# Redesigning a nanobody against an anti-sigma factor antagonist

The target is an anti-sigma factor antagonist from Bacillota.

Target sequence: MSFQIEKFIEDKKVRIVPVGDLDIVNSKGFKDEVLKLMDENQEILIDGEKLDYMDSTGLGVLISLYKKAKSTNSKLRLTKLKPNIYKLLDITGLNNVFEII

Starting nanobody, numbered sequentially rather than by an antibody scheme: QVQLVESGGGLVQPGGSLRLSCAASGFTADEEVRGWYRQAPGKQRELVARFLVGSPGYYADSVKGRFTISGDNAKNTVYLQMNSLKPEDTAVYYCNAIFISLSGGIKPSNYWGQGTQVTVSS

Predicted starting complex, target first:
């Protein structure tokens, strides 16, 4: 499956829409791109509407973004998570760590 | 072989304090997510606190202000300081560790201790 990243930027707020599967093949590229956007923006919204699958490498990416947000005092939020993605967060208890709107 | 060893449970009167410890060994990971769950009789296991990136990431509303999760990276140990204990805190407490490798897997490596009983009764 091909993976893509859609980005919508307004006033230091960015909505990032990963498209497809977030796994070992594309996790580093996704992480690097979002970290770069976090250097320039104060509010980051990861929109899961088009995110079909995520494995443990994707969780590792989300934790890296959480770490970056804490260190830069920026806001990281997740939204529109499909049931399978939310389940992964739920079984790890990370659904309570991340701000999900 | 990953091993999580819990200690510090016991019987205590309401208003008392206990400190739980969870030492981890036998692992390597790029990121760690640590925490404590509890399970009271007849209830589902619930998340009490999460510790990641060197700091607390979550506390259940029922324990906020009374419980503190902390870590000692040199000992690979996570602690749960439980103050102002109430009868409703009575449960088996399980430490939990999620070890994440960037070389991946379909799901995270999720490990549990055997549990330690905490009983709060007058």
């Amino acid at each position: 499956m091909s993976f893509q990243i859609e980005k919508f930027i307004e006033d230091k707020k960015v909505r990032i829409v990963p498209v497809g599967d977030l796994d070992i093949v594309n996790s580093k590229g996704f992480k690097d791109e979002v970290l770069k956007l976090m250097d320039e923006n104060q509010e980051i919204l990861i929109d899961g509407e088009k995110l079909d699958y995520m494995d443990s490498t994707g969780l590792g990416v989300l934790i890296s973004l959480y770490k970056k947000a804490k260190s830069t005092n920026s806001k990281l939020r997740l939204t529109k998570l499909k049931p399978n993605i939310y389940k992964l967060l739920d079984i790890t208890g990370l659904n309570n760590v991340f701000e999900i709107i | 072989q990953v091993q999580l060893v819990e200690s510090g449970g016991g019987l205590v009167q309401p208003g008392g304090s206990l400190r739980l410890s969870c030492a981890a060994s036998g692992f390597t990971a790029d990121e760690e997510v640590r925490g404590w769950y509890r399970q009271a009789p007849g209830k589902q296991r619930e998340l009490v606190a999460r510790f990641l990136v060197g700091s607390p990431g979550y506390y259940a509303d029922s324990v906020k202000g009374r419980f503190t999760i902390s870590g000692d990276n040199a000992k690979n140990t996570v602690y749960l300081q439980m103050n102002s204990l109430k009868p409703e805190d009575t449960a088996v407490y399980y430490c939990n560790a999620i070890f994440i490798s960037l070389s991946g897997g379909i799901k995270p490596s999720n490990y549990w201790g055997q549990g330690t009983q905490v009983t709060v009764s007058s």

All the structures and outcomes here are computed predictions, not laboratory measurements.

## 1. Gly105Tyr

With Gly105Tyr in the nanobody's CDR3, the modelled interaction gets stronger. The glycine's backbone hydrogen-bonds to the target's Ser56, whereas the tyrosine only grazes that residue.

The pose shifts as well. The binder's Gly104 takes over hydrogen bonding to Ser56, and its Ile100 settles against the target's Thr92. Meanwhile, binder Arg50 loses its bond to the Thr92 backbone, and binder Pro108 leaves the target's Leu59 and Leu88. The benefit may come from this rearrangement, since the ring itself touches so little. This variant becomes the running best.

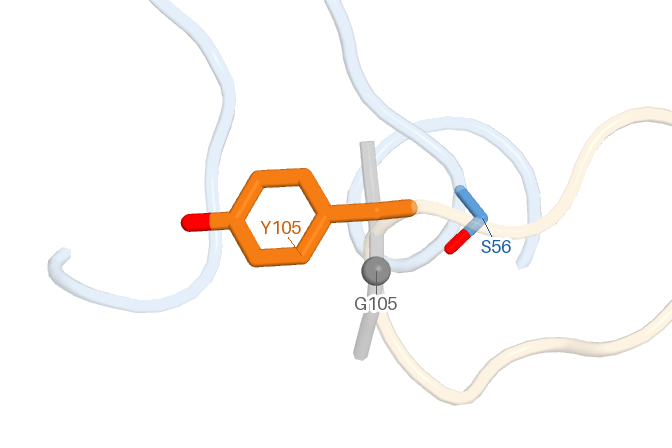
Gly105Tyr beside the target's Ser56, with the old residue in gray, the new one in orange and target residues in blue. In every panel, a dashed line is a polar contact in that particular model; the discussion ignores those that don't recur across predictions.

## 2. Ile98Tyr

Ile98Tyr, also in CDR3, makes the nanobody less likely to bind, by the model. Both side chains rest against the target's Thr92, but with tyrosine present, the binder's Ile100 and Pro108 lose touch with that threonine. A bulky ring probably crowds a spot that several smaller side chains otherwise share. Ile98 stays.

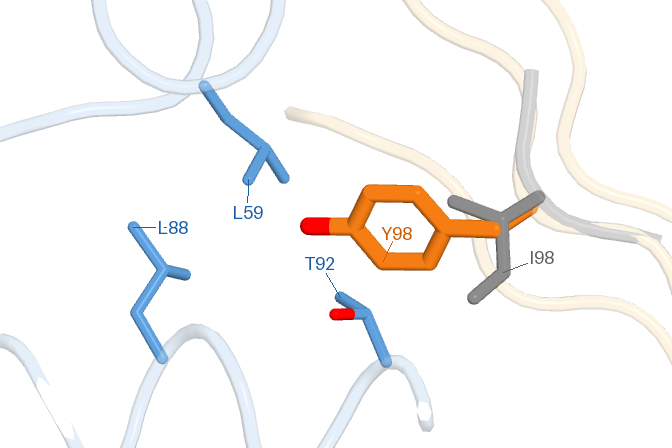
Ile98Tyr with the target's Leu59, Leu88 and Thr92, the old binder laid onto the new pose.

## 3. Ser55Thr

The CDR2 replacement Ser55Thr strengthens the predicted interaction. Serine and threonine both lie against the target's Tyr66, so the contacts alone do not explain the gain. Threonine keeps the hydroxyl and adds a methyl group, which may fit the aromatic ring more snugly or steady the loop. Thr55 joins Tyr105 in the running best.

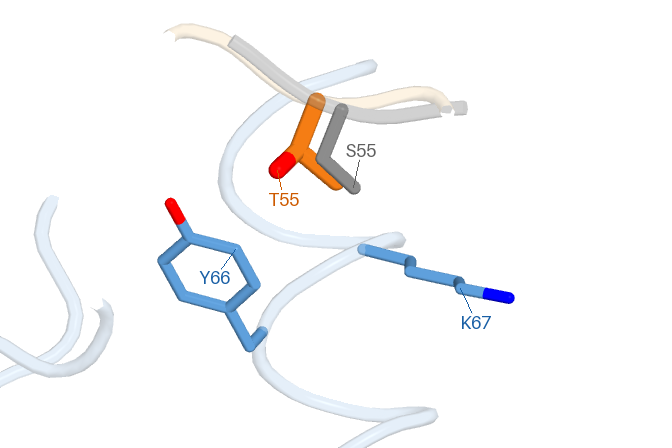
Ser55Thr near the target's Tyr66 and Lys67.

## 4. Tyr58Thr

Tyr58Thr, at the end of CDR2, leaves the modelled interaction about the same. The tyrosine leans on the target's Asn96, which the shorter threonine hardly reaches, and the binder's Arg50 also loses a hydrogen bond to Asn96. Neither contact appears to contribute much. With nothing gained, the running best keeps Tyr58.

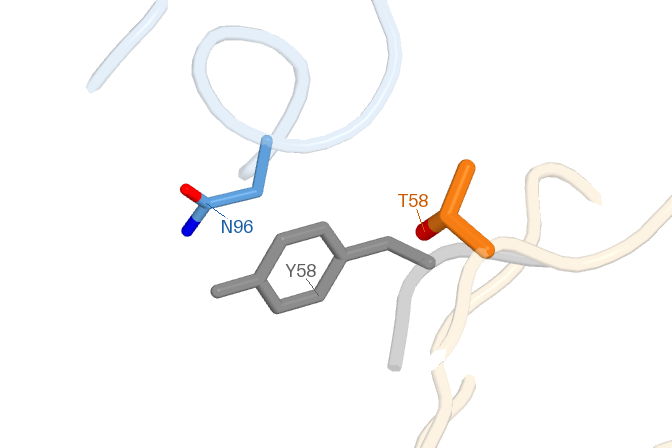
Tyr58Thr next to the target's Asn96.

## 5. Pro56Tyr

By the model, Pro56Tyr in CDR2 makes binding neither more nor less likely. The proline sits against the target's Lys70, and so does the tyrosine. Either ring can offer a nonpolar surface to the lysine's long carbon chain, and the larger one finds no new partner. Pro56 is retained.

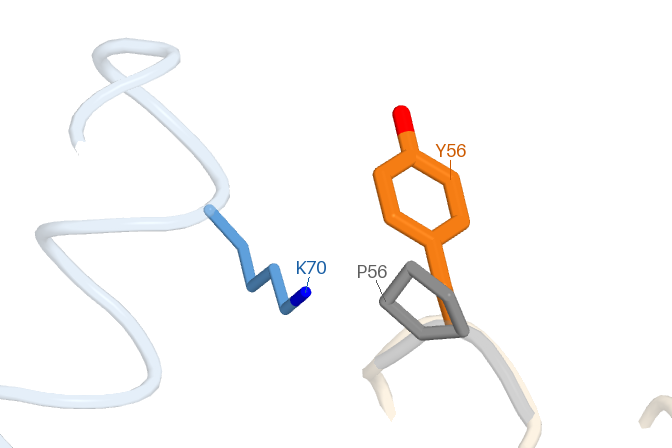
Pro56Tyr alongside the target's Lys70.

## 6. Glu31Thr

When Glu31Thr is made in CDR1, the modelled interaction gets weaker. Glutamate does double duty here, lying against the target's Ile63 while its carboxylate forms a salt bridge with Lys67. The short, neutral threonine loses the bridge and only brushes Ile63, which plausibly accounts for the decline. A new hydrogen bond from binder Arg50 to the backbone of target Gly93 does not make up for it, and Glu31 stays.

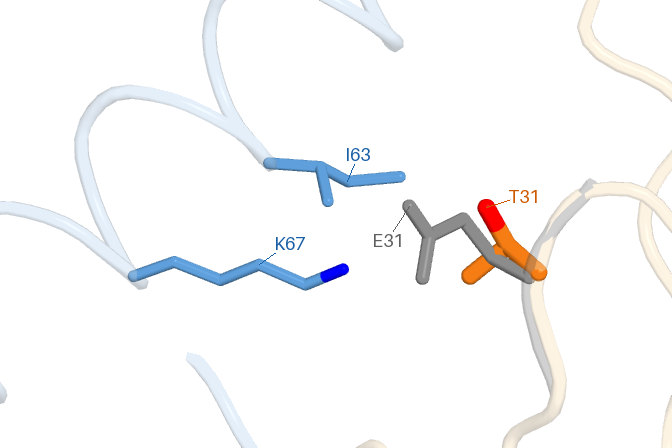
Glu31Thr with the target's Ile63 and Lys67.

## 7. Tyr58Gln

Predicted binding is essentially unchanged by Tyr58Gln. This CDR2 position trades its packing on the target's Asn96 for a hydrogen bond to the backbone of Val97. The binder's Val33 moves from target Gly93 to Val97, and its Arg50 again loses the bond to Asn96. Taken with the threonine result, this suggests a tolerant position with no particular need for a ring. The running best is unaltered.

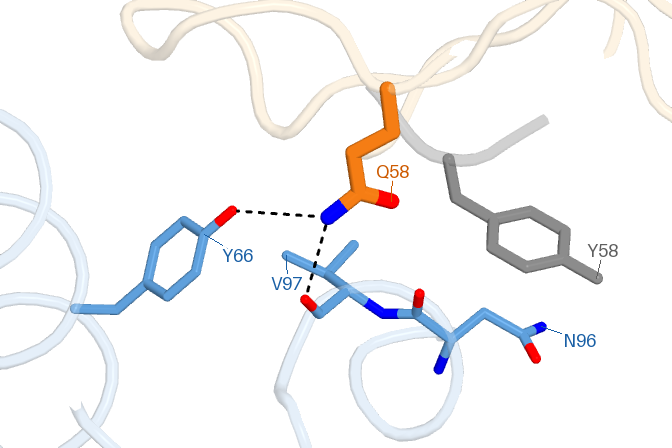
Tyr58Gln among the target's Tyr66, Asn96 and Val97.

## 8. Ile100Trp

The nanobody is less likely to bind, by the model, with Ile100Trp in CDR3. Isoleucine contacts the target's Thr92, and tryptophan extends that to Leu59 and Leu94. Binder Arg50 also gains a bond to the backbone of target Gly93, and binder Thr55 reaches target Lys67.

However, the binder's Leu102 loses its place on Leu59. The large indole may be displacing a neighbor that already fits well, so touching more of the target need not mean a better fit. Ile100 is kept.

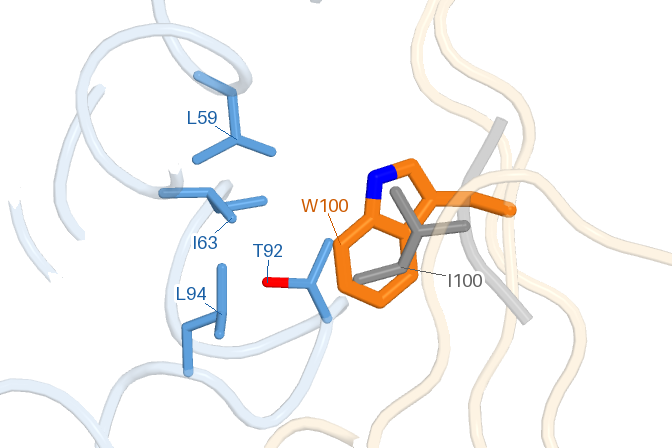
Ile100Trp with the target's Leu59, Ile63, Thr92 and Leu94.

## 9. Glu31Asp

Glu31Asp weakens the modelled interaction. Like glutamate, aspartate touches the target's Ile63 and forms a salt bridge with Lys67, though over in CDR3 the binder's Leu102 comes away from target Leu59. Aspartate is one carbon shorter, so it may hold the bridge only at some cost to the fit elsewhere. Charge alone seems insufficient at this CDR1 position, and the glutamate remains.

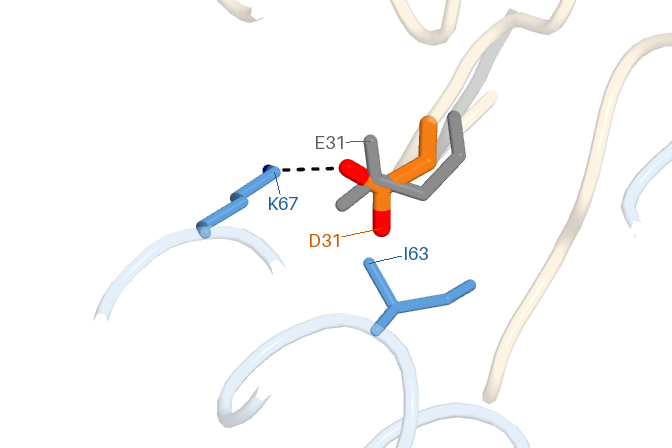
Glu31Asp facing the target's Ile63 and Lys67.

## 10. Gly104Ser

Gly104Ser in CDR3 has no clear effect on predicted binding. The glycine's backbone donates or accepts a hydrogen bond with the target's Ser56, while the serine makes only glancing contact there. That bond seems dispensable, perhaps because other parts of the loop still rest on the target. The replacement is not carried forward.

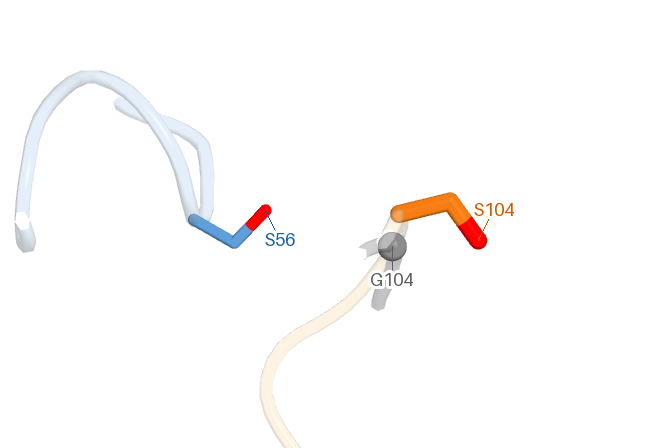
Gly104Ser close to the target's Ser56.

## 11. Arg50Trp

Putting Arg50Trp at the start of CDR2 gives a weaker modelled interaction. Arginine lies along the target's Gly93 and Asn96 and hydrogen-bonds to the latter. Tryptophan still packs against Asn96 and bonds to its backbone, but no longer covers Gly93.

Earlier variants lost the arginine's bond to Asn96 at no evident cost, so that bond is an unlikely explanation. A flexible, charged chain may simply suit this polar edge better than a rigid indole. Arg50 stays.

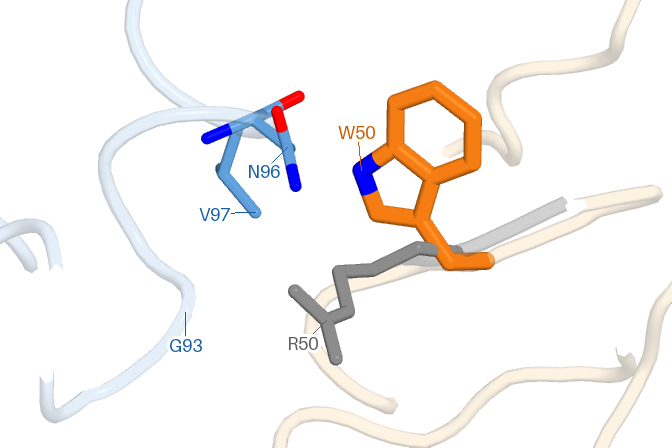
Arg50Trp with the target's Gly93, Asn96 and Val97.

## 12. Leu52Glu

Leu52Glu in CDR2 makes the nanobody far less likely to bind, by the model. Leucine nestles among the target's Tyr66, Lys67 and Val97. With glutamate, the model cannot place the binder reliably, so there are no new contacts to interpret. The likely problem is burying a carboxylate on a largely nonpolar surface, even with a lysine nearby. The running best keeps Leu52.

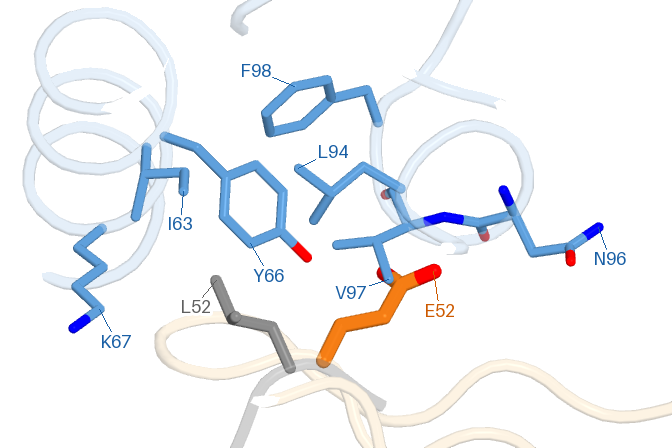
Leu52Glu laid onto the earlier design's pose, amid the target's Ile63, Tyr66, Lys67, Leu94 and Val97.

## 13. Gly104Pro

With Gly104Pro, the modelled interaction holds about steady. The glycine's backbone bond to the target's Ser56 gives way to proline packing on Asp55, and the binder's Ser103 bonds to Ser56 instead. Binder Leu102 leaves target Leu59, and binder Ile106 leaves both Ser56 and Leu59. This stretch of CDR3 appears able to settle in several comparable ways. Gly104 is retained.

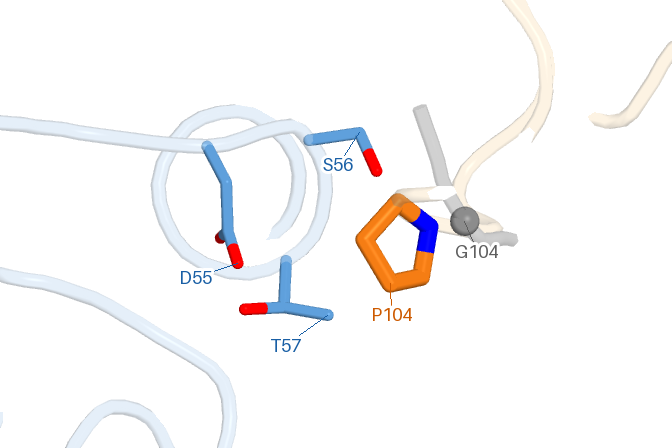
Gly104Pro by the target's Asp55, Ser56 and Thr57.

## 14. Ser101Leu

The model rates binding about equally likely after Ser101Leu. Neither serine nor leucine makes a lasting contact with the target from this CDR3 position. Although it sits between Ile100 and Leu102, which both touch the target, the extra hydrophobic surface apparently has nothing to meet. Ser101 stays.

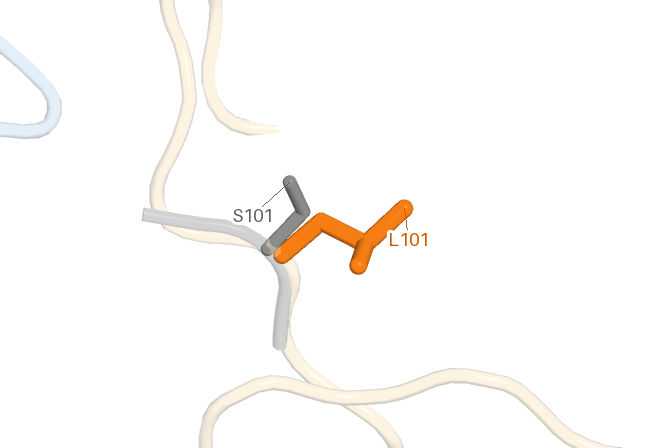
Ser101Leu, with no target residue near enough to be drawn.

## 15. Ile98Glu

The modelled interaction gets much weaker with Ile98Glu in CDR3. The nanobody adopts a different pose, in which position 98 has left the target's Thr92 to form a hydrogen bond with Tyr66 and a salt bridge with Lys70. Those bonds sound attractive, but they belong to a far less favorable arrangement. Together with the tyrosine result, this suggests that the spot by Thr92 needs a compact, nonpolar side chain. Ile98 is kept.

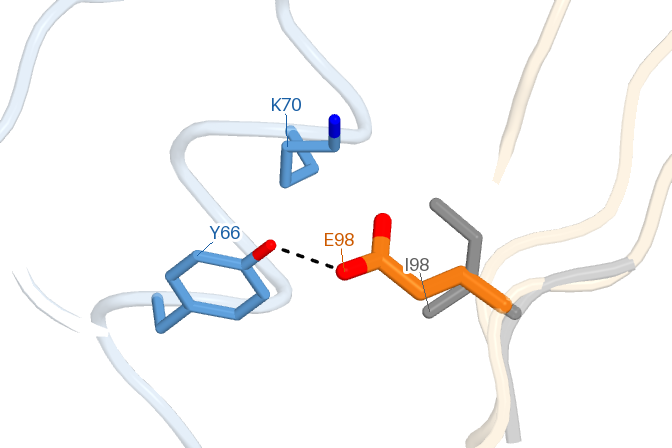
Ile98Glu with the target's Tyr66 and Lys70, the old binder laid onto the new pose.

## 16. Glu31Leu

Glu31Leu lowers the predicted likelihood of binding. Leucine preserves the CDR1 contact with the target's Ile63 but cannot form a salt bridge with Lys67. New contacts from binder Thr55 to target Lys67 and from binder Leu102 to target Ser56 do not compensate. Since threonine and aspartate also fall short, the position seems to need both glutamate's reach and its charge. Glu31 remains in the running best.

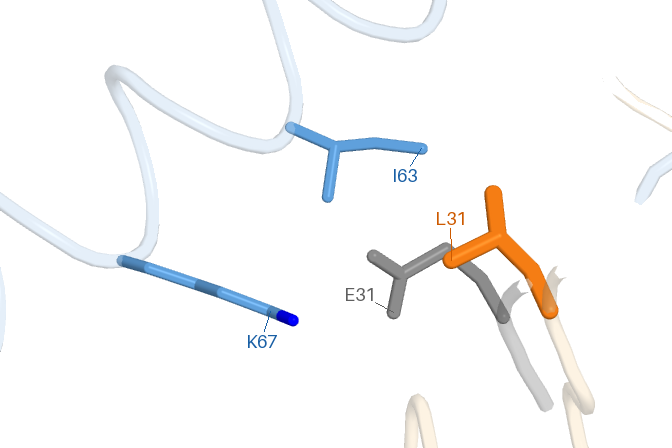
Glu31Leu near the target's Ile63 and Lys67.

## 17. Ile106Arg

Ile106Arg in CDR3 leaves predicted binding roughly where it is. Isoleucine lies across the target's Ser56, Leu59 and Leu88, whereas arginine keeps no consistent contact. The contacts do not explain why that loss costs so little, though a flexible arginine may be able to turn toward solvent. The replacement is set aside.

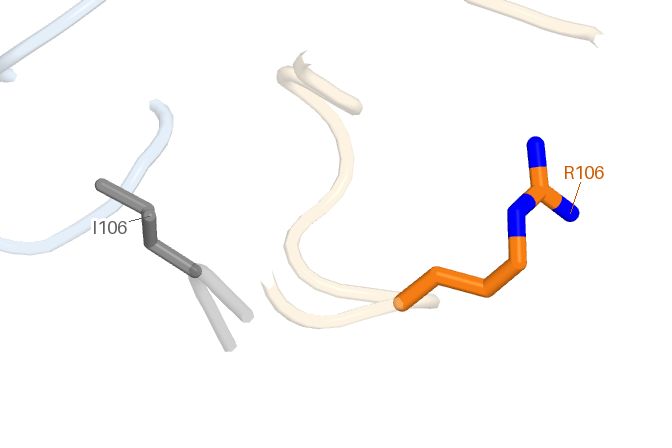
Ile106Arg, with the old binder laid onto the new pose and no target residue close enough to show.

## 18. Pro108Ala

After Pro108Ala in CDR3, the nanobody is more likely to bind, by the model. Proline touches the target's Ile91 and Thr92, and alanine keeps only Thr92. Elsewhere, binder Val33 gains contact with target Val97 and binder Leu102 with target Ser56, while binder Arg50 loses its hydrogen bond to Asn96. Removing the constraining ring may let the loop and its neighbors seat better. Ala108 enters the running best alongside Thr55 and Tyr105.

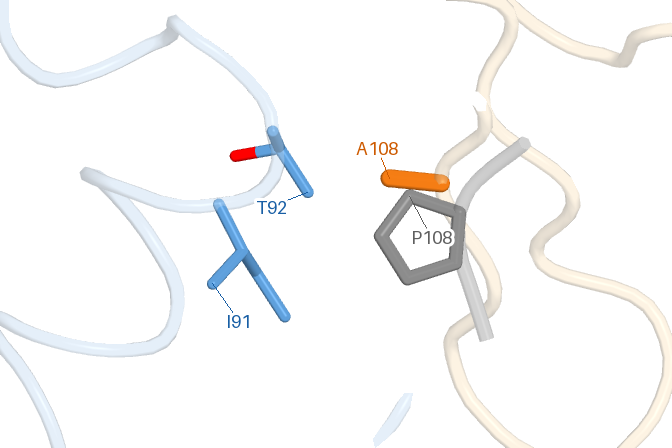
Pro108Ala beside the target's Ile91 and Thr92.

## 19. Ile100Arg

Ile100Arg makes the modelled interaction far weaker. In the running best, this CDR3 isoleucine packs against the target's Thr92 and Leu94, but the arginine variant yields no dependable pose. A long, charged side chain is probably hard to bury on this hydrophobic patch. As tryptophan is also unfavorable, both size and polarity appear to matter. Ile100 stays.

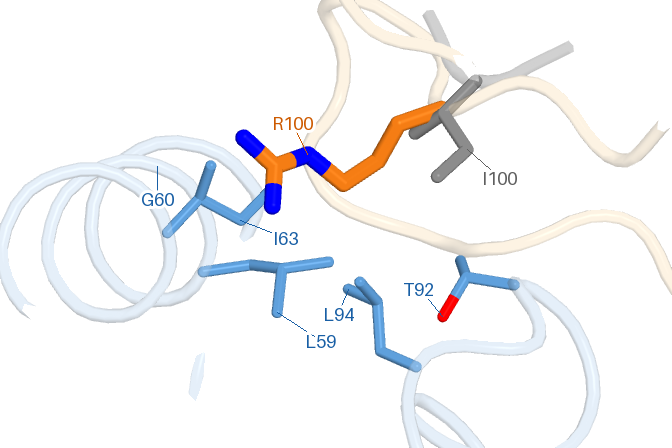
Ile100Arg laid onto the earlier design's pose, with the target's Leu59, Gly60, Ile63, Thr92 and Leu94.

## What this target wants from a binder

The best design overall carries Ser55Thr/Gly105Tyr/Pro108Ala. The model is confident about its interface and rates it far more likely to bind than the starting nanobody.

Final sequence: QVQLVESGGGLVQPGGSLRLSCAASGFTADEEVRGWYRQAPGKQRELVARFLVGTPGYYADSVKGRFTISGDNAKNTVYLQMNSLKPEDTAVYYCNAIFISLSGYIKASNYWGQGTQVTVSS

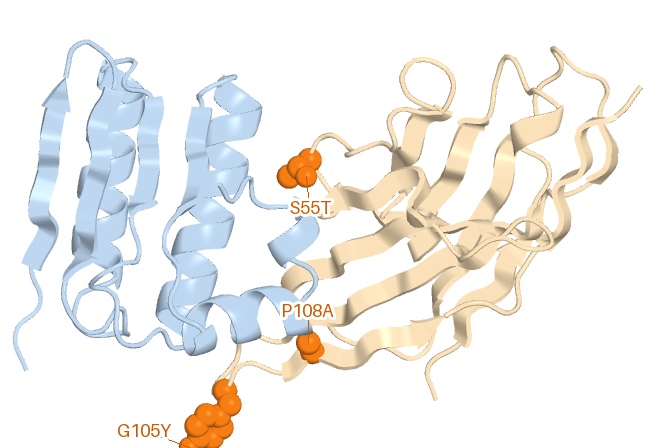
The whole final complex, with the target in pale blue, the binder in pale orange and the side chains that differ from the start as orange spheres.

The predictions favor medium-sized aliphatic side chains on the target's mostly helical, hydrophobic face. The binder's Leu52 fits among target Tyr66, Lys67 and Val97, while its Ile98 and Ile100 meet Thr92, with Ile100 also reaching Leu94. Around this core, the model prefers binder Glu31, long enough to span Ile63 and pair with Lys67, and binder Arg50 over tryptophan beside Asn96.

The predicted gains come from threonine at binder position 55 against Tyr66, a small alanine at 108 against Thr92, and tyrosine at 105, which probably acts through the loop's placement. Binder positions 56, 58, 101, 104 and 106 tolerate the replacements tried without benefiting from them.

Above all, the predictions argue against charge in the core, where the replacements tried at binder positions 52, 98 and 100 bring the steepest declines. They also disfavor bulky aromatic rings at 98 and 100, and shortening or neutralizing Glu31.